# Reshaping a minibinder against a thioredoxin-like fold

The starting design was a 90-residue minibinder that laid two helices and a loop against its target, a thioredoxin-like fold domain-containing protein from Betaproteobacteria. Every structure and binding effect here was predicted by computer, not measured at the bench.

Target: MTTATATPNESRPKASALPLPSSLKTAASGAAGRGQPLVVMTTLDGCPYCEVVRNNYLLPMLRAGEIEAVQIDVLDKRRNLQNFEGELVSPADQARAWKARFTPTVLFFDAQGREVAERLVGIGLPDFYGAYLDARLKEARARLR

Starting design: MEIRVSVREVARLGPRRVVLRVEVEVDGERFGFTKPVDIYEESLSAAEFELVDLSRRLRRAGVSPEEIQRILKEIREKIERVIEEARRSR

A model of the two together, with the target as the first chain:
């Protein structure tokens, strides 16, 4: 059994991050209890447009209580994540299962792991990202009712 | 408005890389880029810069933001298809 080395997480308190979920089921159930979809952002270190989506949109909205959002790293094979099926998988394997390895990708889930709005892949036309995010959230919230 | 999307492998650069040509034709006017990609890498974040630039050029040519989203979706699907085909030919 390998001894745990010092984690790279100590270098990450400088970066703004969304919560890292231990369970998608639990996170999505909590969001649904508040009438919200679970917003999941795929991310990768060194991805400039991931920083734009996180810092200009998702993190401010999360801090304002407007959304329920988490992130997963598409190359993270070290953490265990409980998926919607109850299985323990790595975040990398879950992103692969969703075919969501382009970053940033933003997904919208109900408590059962069904997508309740069309995912946002990449940044697209950056000046319109906020409008498309708002439309997706409206759609997702309506489908939860 | 007549829009056509094409993604092709136009060259090989050793065992891991191909050169992609991405083109979008809008009412006869052509937009696009050419970029080497590693066919075994999982992320295309570097290509995202080219996709953003292409999106801005399409916007200036009068393509709606919604249509640009559909175009980008088609481009990404075709890129993945070309990469899969390139992997199979190894």
């Amino acid at each position: 059994m390998t001894t745990a080395t010092a984690t790279p997480n100590e270098s990450r308190p400088k970066a703004s991050a969304l919560p890292l979920p231990s369970s998608l089921k639990t996170a999505a159930s909590g969001a649904a209890g508040r009438g919200q979809p679970l917003v999941v952002m795929t991310t990768l270190d060194g991805c400039p447009y991931c920083e734009v989506v996180r810092n200009n949109y998702l993190l401010p909205m999360l801090r304002a209580g407007e959304i329920e959002a988490v992130q997963i790293d598409v190359l993270d094979k070290r953490r265990n994540l409980q998926n919607f099926e109850g299985e323990l998988v790595s975040p990398a394997d879950q992103a692969r299962a969703w075919k969501a390895r382009f970053t940033p990708t933003v997904l919208f889930f109900d408590a059962q792991g069904r997508e309740v709005a069309e995912r946002l892949v990449g940044i697209g036309l950056p000046d319109f990202y906020g409008a498309y995010l708002d439309a997706r959230l409206k759609e997702a919230r309506a489908r939860l009712r | 408005m007549e829009i056509r999307v094409s993604v092709r492998e136009v060259a090989r650069l050793g065992p891991r890389r191909v050169v992609l040509r991405v083109e979008v034709e809008v009412d006869g006017e052509r937009f696009g880029f050419t970029k080497p990609v590693d066919i075994y890498e999982e992320s295309l974040s570097a290509a995202e810069f080219e996709l953003v630039d292409l999106s801005r050029r399409l916007r200036r040519a009068g393509v709606s933001p919604e249509e640009i989203q559909r175009i980008l979706k088609e481009i990404r699907e075709k890129i993945e298809r070309v990469i899969e085909e390139a992997r199979r030919s190894r």

In the binder's loop, Glu42 formed salt bridges with the target's Arg96 and Arg101, while Leu44 leaned on target Phe102. The first helix covered the target's Pro48 and Tyr49 and reached Ile123, Leu125 and Pro126. The second ran from target Phe128 and Tyr132 across to Val121 and Phe102. Each round changed the best binder so far, the incumbent.

## Round 1

We begin with isoleucine in place of Phe49 and glutamate in place of Pro65. The phenylalanine had rested on the target's Pro48 and Tyr49, the proline on its Leu125 and Phe128.

Predicted affinity decreased sharply, and the binder could not be placed reliably. Losing an aromatic ring or bringing charge to a greasy patch could each have been responsible.

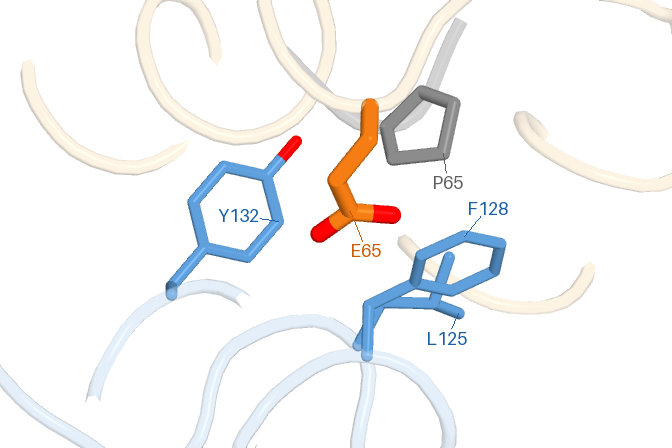
Glutamate (orange) in place of Pro65 (gray), laid onto the earlier pose, with target Leu125, Phe128 and Tyr132 in blue. The close-ups each come from a single predicted structure, whose polar contacts are dashed; the text follows the consensus of the predictions, so the two can differ.

## Round 2

This round put isoleucine in place of both Glu42 and Glu48, leucine in place of Val52 and proline in place of Ser55. Glu42 had held the target's two arginines, and Glu48 had touched target Tyr49 and hydrogen-bonded to the Ile123 backbone. Val52 had sat on target Tyr49 and Pro126, while Ser55 grazed Gly124 and Leu125.

The modelled interaction got weaker. The isoleucines only brushed target Arg101 and Thr103, Leu52 met Tyr49 and Ile123, and Pro55 kept serine's faint contacts. The lost polar bonds probably outweighed a new salt bridge from binder Glu66 to target Arg136.

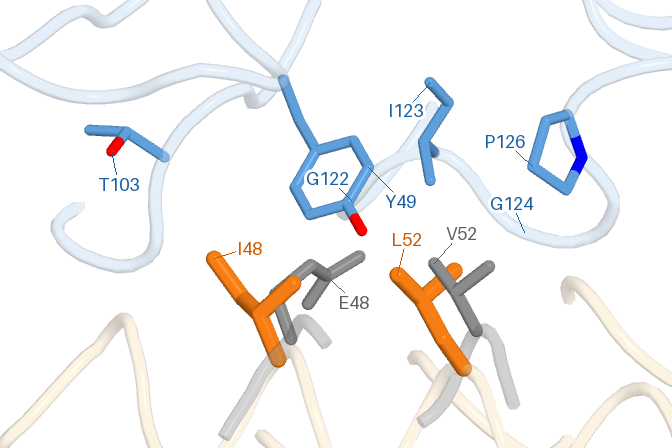
Leucine in place of Val52 and isoleucine in place of Glu48, near target Tyr49, Thr103 and Ile123.

## Round 3

Next came leucine in place of Ala47, a first-helix residue with no lasting target contact.

Predicted affinity increased greatly, and this design became the incumbent. Leu47 itself only grazed target Phe102, but binder Glu48 now packed against target Gly122, and binder Glu80 against target Arg101. So light a touch hardly explains the gain; perhaps leucine helped seat the whole helix.

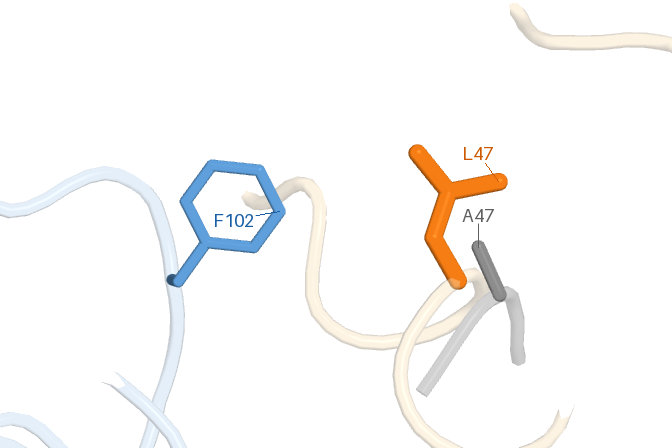
Leucine in place of Ala47, beside target Phe102.

## Round 4

The change here was tryptophan in place of Glu42. In the incumbent, this glutamate formed salt bridges with the target's Lys77 and Arg96, and its backbone hydrogen-bonded to Arg101.

The modelled interaction got much weaker, leaving no trustworthy pose. A bulky ring system was probably a poor match for this positively charged corner.

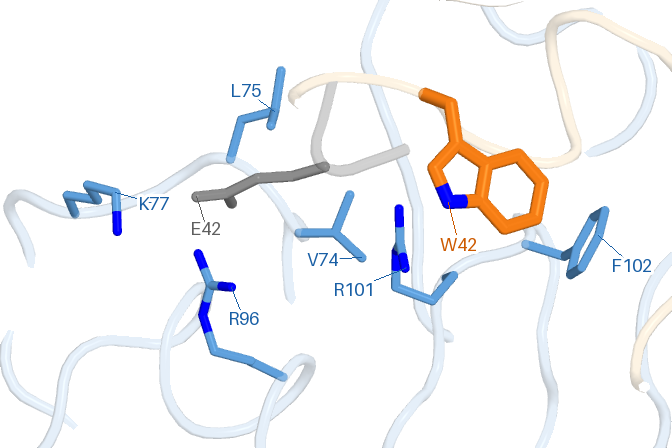
Tryptophan in place of Glu42, laid onto the earlier pose near target Lys77, Arg96 and Arg101.

## Round 5

Glycine in place of Glu42, the partner of those basic residues, came with isoleucine in place of Val52, which lay against target Tyr49 and Pro126.

A large decrease in predicted affinity followed, and the binder's position became uncertain. Glycine removed the salt-bridging side chain and may have loosened the loop, though crowding by isoleucine could also have contributed.

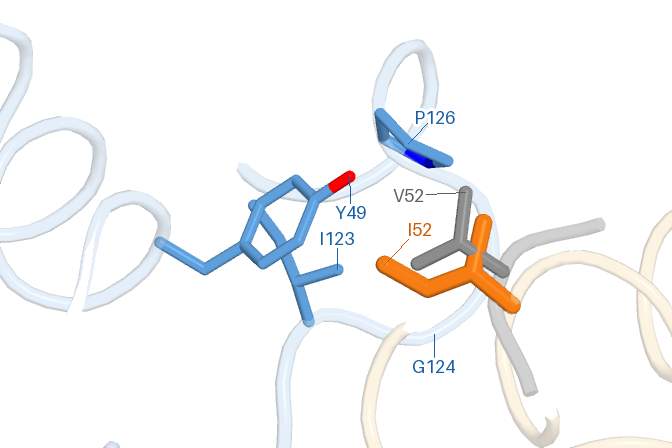
Isoleucine in place of Val52, among target Tyr49, Ile123, Gly124 and Pro126.

## Round 6

The loop took aspartate in place of Glu42 and isoleucine in place of Leu44; the second helix took valine in place of Pro65 and serine in place of Glu80. Besides Glu42's salt bridges, this involved binder Leu44's backbone hydrogen bond with target Arg101 and its packing against Arg101 and Phe102. Pro65 had touched target Leu125 and Phe128, and Glu80 target Arg101.

The modelled interaction became far weaker, with no dependable arrangement. Even conservative changes alter reach and branching, which may have mattered in the loop, but none was tested alone.

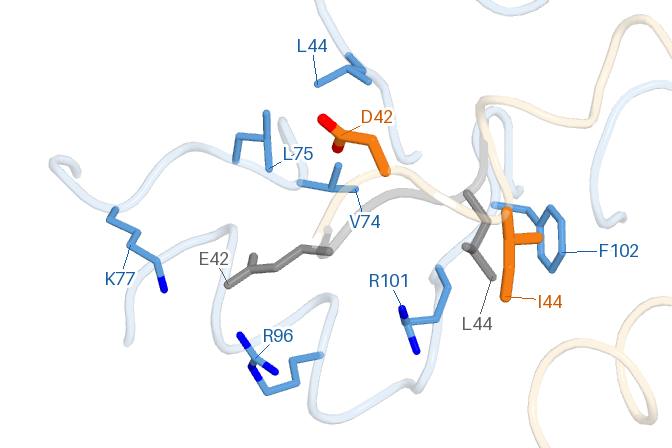
Aspartate in place of Glu42 and isoleucine in place of binder Leu44, laid onto the earlier pose near target Arg96, Arg101 and Phe102.

## Round 7

This variant carried glycine in place of Pro65, which sat on target Leu125 and Phe128, and lysine in place of Arg87, which lay near the like-charged target Arg101.

Predicted affinity decreased steeply. Gly65 traded proline's packing for a backbone hydrogen bond to target Tyr132, and Lys87 preserved the unfavorable charge pairing. Binder Arg59 gained target Phe128, but Glu80 lost Arg101. Flexible glycine plausibly unsettled the second helix.

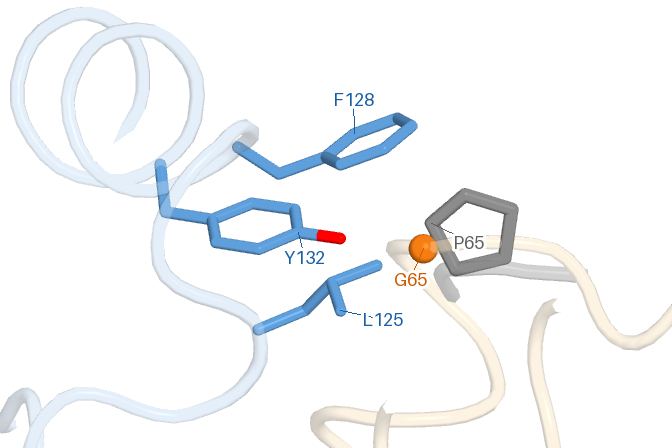
Glycine in place of Pro65, with target Leu125, Phe128 and Tyr132.

## Round 8

Here the binder received glutamate in place of Leu44, which had gripped target Arg101 and Phe102, and serine in place of Ile68, which had touched target Leu125.

The result was a much weaker modelled interaction and no convincing pose. Both changes made hydrophobic contact points polar, and either could have been costly.

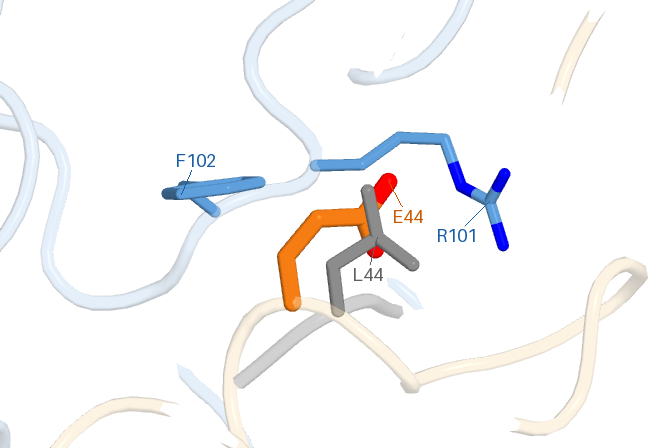
Glutamate in place of binder Leu44, beside target Arg101 and Phe102.

## Round 9

A single change put leucine in place of Ser55, which rested against target Leu125 from the first helix.

Predicted affinity decreased greatly. Leu55 pressed on target Gly124, and binder Ser43, Leu51 and Ile79 picked up contacts at target Arg101 or Phe102. However, binder Ser45 lost its hydrogen bonds to target Thr103, and Leu72 came off Gly124. The larger side chain seems to have wedged the binder out of position.

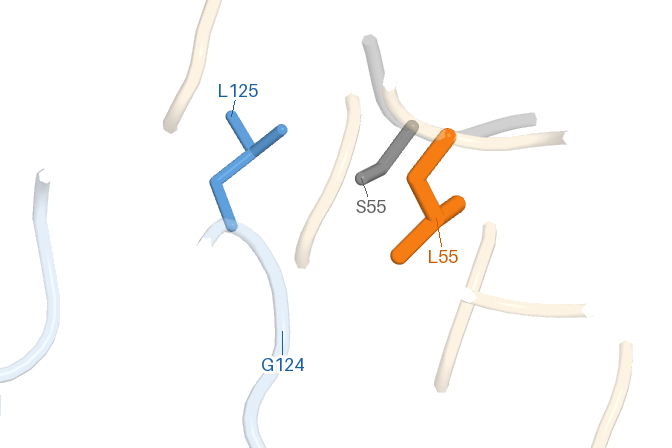
Leucine in place of Ser55, next to target Gly124 and Leu125.

## Round 10

This round combined tyrosine in place of Ser55, alanine in place of Glu66, methionine in place of Arg76 and serine in place of Arg87. Arg76 had lain across target Phe102 and Val121, hydrogen-bonding to the latter's backbone. Ser55 had touched target Leu125, Arg87 had been near target Arg101, and Glu66 had no regular partner.

The modelled interaction got far weaker, and no clear placement emerged. Methionine's side chain cannot donate arginine's hydrogen bond, and tyrosine added bulk at position 55, so both were suspects.

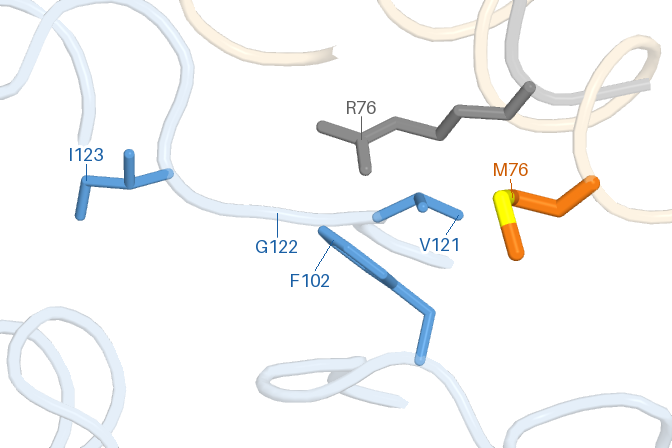
Methionine in place of Arg76, with target Phe102 and Val121 through Ile123.

## Round 11

The changes were tryptophan in place of Phe49, valine in place of Lys73, alanine in place of Glu80 and lysine in place of Arg87. Phe49 had covered target Pro48 and Tyr49, and Lys73 had formed a salt bridge with target Glu118. Glu80 had touched target Arg101, with Arg87 nearby.

Predicted affinity fell a long way. None of the new residues held a steady contact. Binder Pro65 gained target Tyr132, but binder Leu44 released Arg101 and Glu48 left Gly122, suggesting that the disruption spread across the interface.

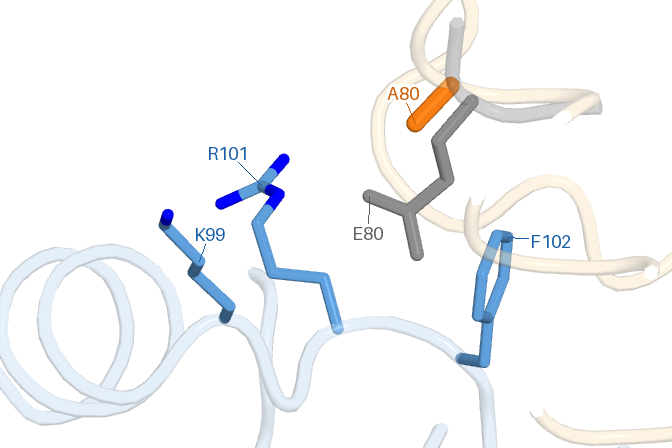
Alanine in place of Glu80, near target Lys99, Arg101 and Phe102.

## Round 12

The binder's strands took glutamate in place of Leu13, alanine in place of Val18 and isoleucine in place of Val19, all at positions without stable target contacts. With them came alanine in place of Ile68, which touched target Leu125.

The modelled interaction got stronger, and all four were carried forward. Ala68 still reached Leu125, and the strand residues stayed off the target. Binder Pro65 lost Leu125, and Arg76 lost its hydrogen bond to target Val121, so the contacts did not explain the gain.

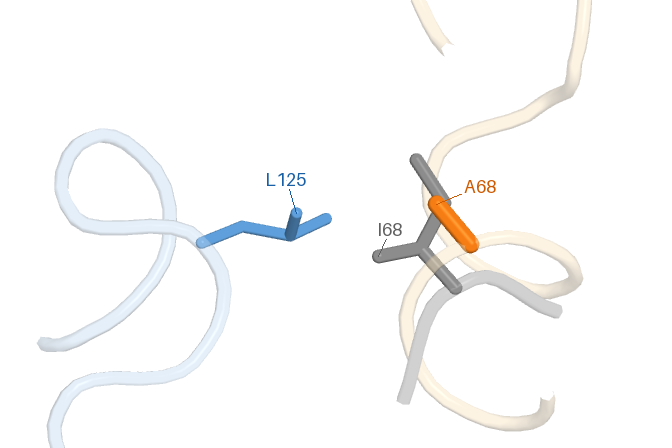
Alanine in place of Ile68, beside target Leu125.

## Round 13

Now came glutamine in place of Glu42, which at this stage had a salt bridge to target Arg96 and a backbone hydrogen bond to Arg101.

Predicted affinity was essentially unchanged, and the incumbent stayed. Glutamine kept the backbone bond, packed against and hydrogen-bonded to Arg96, and bonded to the backbone of target Ala92. A polar side chain of the same length could apparently compensate for the missing charge.

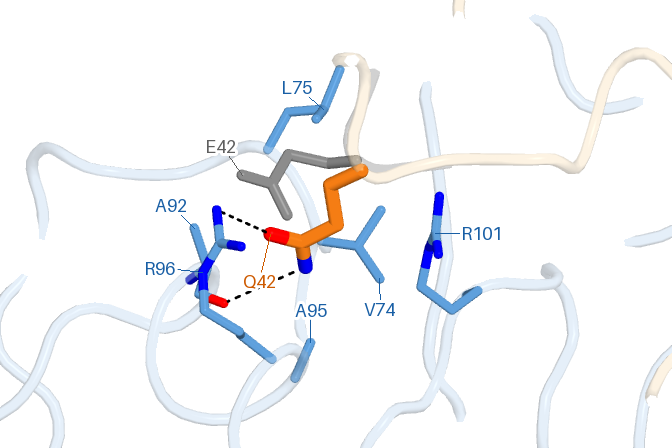
Glutamine in place of Glu42, among target Ala92, Arg96 and Arg101.

## Round 14

This round brought valine in place of Leu47, leucine in place of Val52, asparagine in place of Arg56 and threonine in place of Gln69. On the target, the old residues had respectively brushed Phe102, packed against Tyr49 and Pro126, grazed Pro126, and leaned on Tyr132.

The modelled interaction weakened greatly, and the pose was no longer credible. Valine, asparagine and threonine all suit helices less than the residues they replaced, which offers one possible reason.

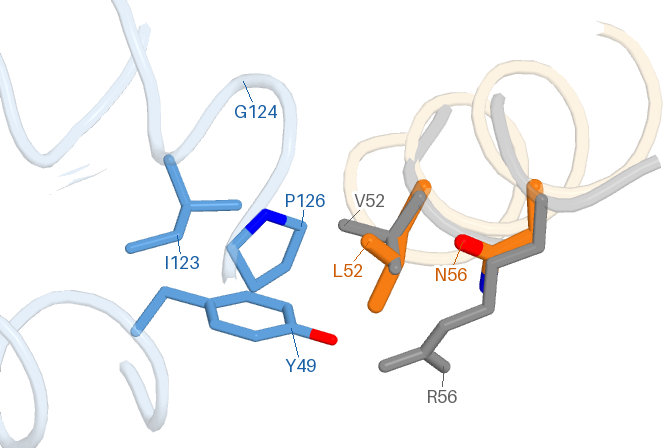
Leucine in place of Val52 and asparagine in place of Arg56, laid onto the earlier pose near target Tyr49 and Pro126.

## Round 15

Tyrosine in place of Lys35, a strand residue with no consistent target contact, was paired with glycine in place of Ser55, which by then only skimmed target Gly124 and Leu125.

Predicted affinity increased, making this the incumbent. Tyr35 found no partner, and Gly55 just brushed Leu125. Binder Ser45 now packed against target Thr103, while Glu48 and Arg76 gained hydrogen bonds to the backbones of target Gly124 and Val121. Removing the side chain may have let the helix settle closer, although glycine was not tested alone.

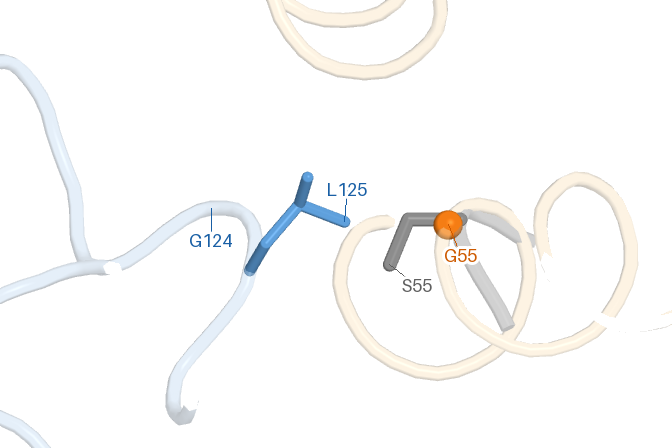
Glycine in place of Ser55, next to target Gly124 and Leu125.

## Round 16

The next change was methionine in place of Ala68, the second-helix residue resting on target Leu125.

The modelled interaction got weaker. Methionine also met Leu125, but binder Glu48 lost its hydrogen bond to the backbone of target Gly124. The longer side chain may have nudged that target loop away.

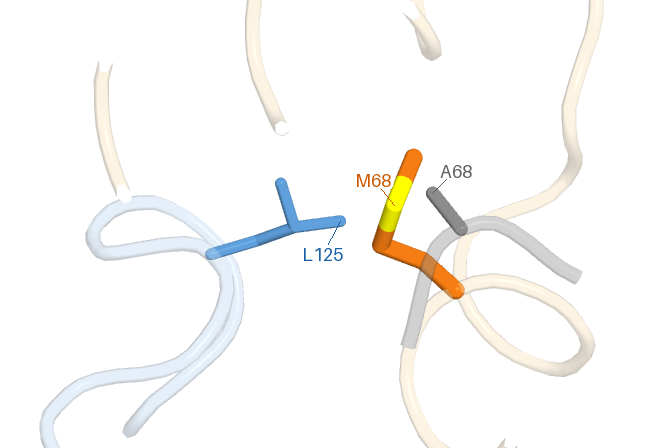
Methionine in place of Ala68, beside target Leu125.

## Round 17

This variant had tryptophan in place of Glu41, lysine in place of Glu66, valine in place of Gln69 and glutamate in place of Ile83. Glu41's backbone had hydrogen-bonded to target Arg101, which Ile83 lightly touched. Gln69 had rested on target Tyr132, which Glu66 grazed.

Predicted affinity decreased sharply. With no reliable pose to inspect, the loss could not be traced to any one change.

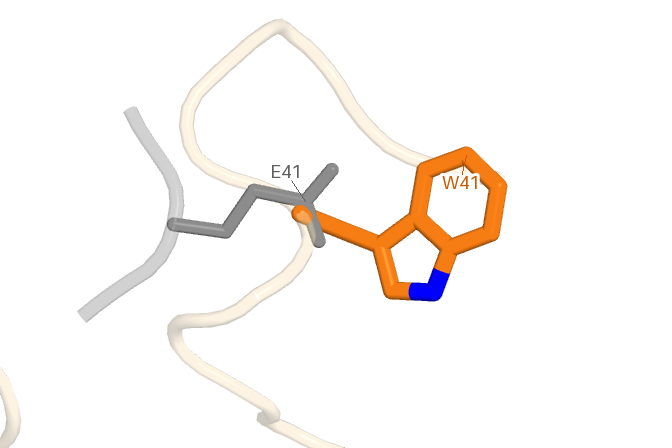
Tryptophan in place of Glu41, laid onto the earlier pose, with no target residue close enough to draw.

## What this target wants

The best design came from round 15, with a modelled interaction far stronger than at the start. It carried Leu47 from round 3, Glu13, Ala18, Ile19 and Ala68 from round 12, and its own Tyr35 and Gly55.

Final design: MEIRVSVREVAREGPRRAILRVEVEVDGERFGFTYPVDIYEESLSALEFELVDLGRRLRRAGVSPEEAQRILKEIREKIERVIEEARRSR

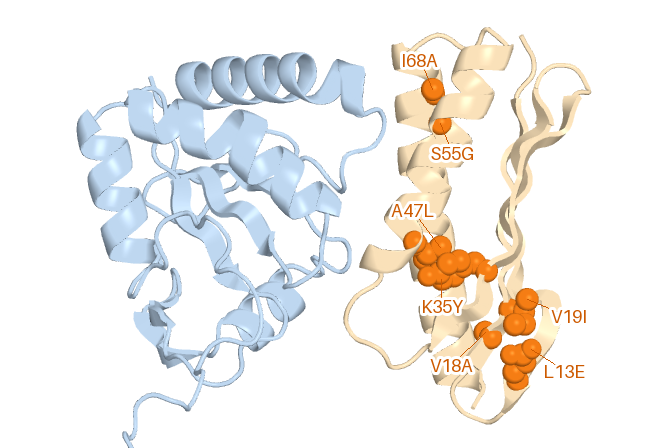
The final complex, with the target pale blue, the binder pale orange and side chains that differ from the start as orange spheres.

In the binder's loop, the predictions favor glutamate or glutamine at 42, facing target Arg96, and leucine at 44, against target Arg101 and Phe102. In the first helix they favor leucine at 47, the only change to raise predicted affinity on its own, and small residues at 55. Position 68, which also meets target Leu125, did better with alanine than with methionine.

They also favor keeping Phe49 and Val52 over target Tyr49, Pro65 on target Phe128, Gln69 on target Tyr132, Lys73 paired with target Glu118, and Glu80 against target Arg101. Binder Ser45, Glu48 and Arg76 supplied hydrogen bonds to the target's loop backbones. Support for these residues, as for binder Leu44, came from contacts or combined changes, so it is less direct.

The predictions argue against bulk beside target Gly124 and Leu125, against large nonpolar residues at 42, and, more tentatively, against shortening that side chain or making the hydrophobic contact points polar.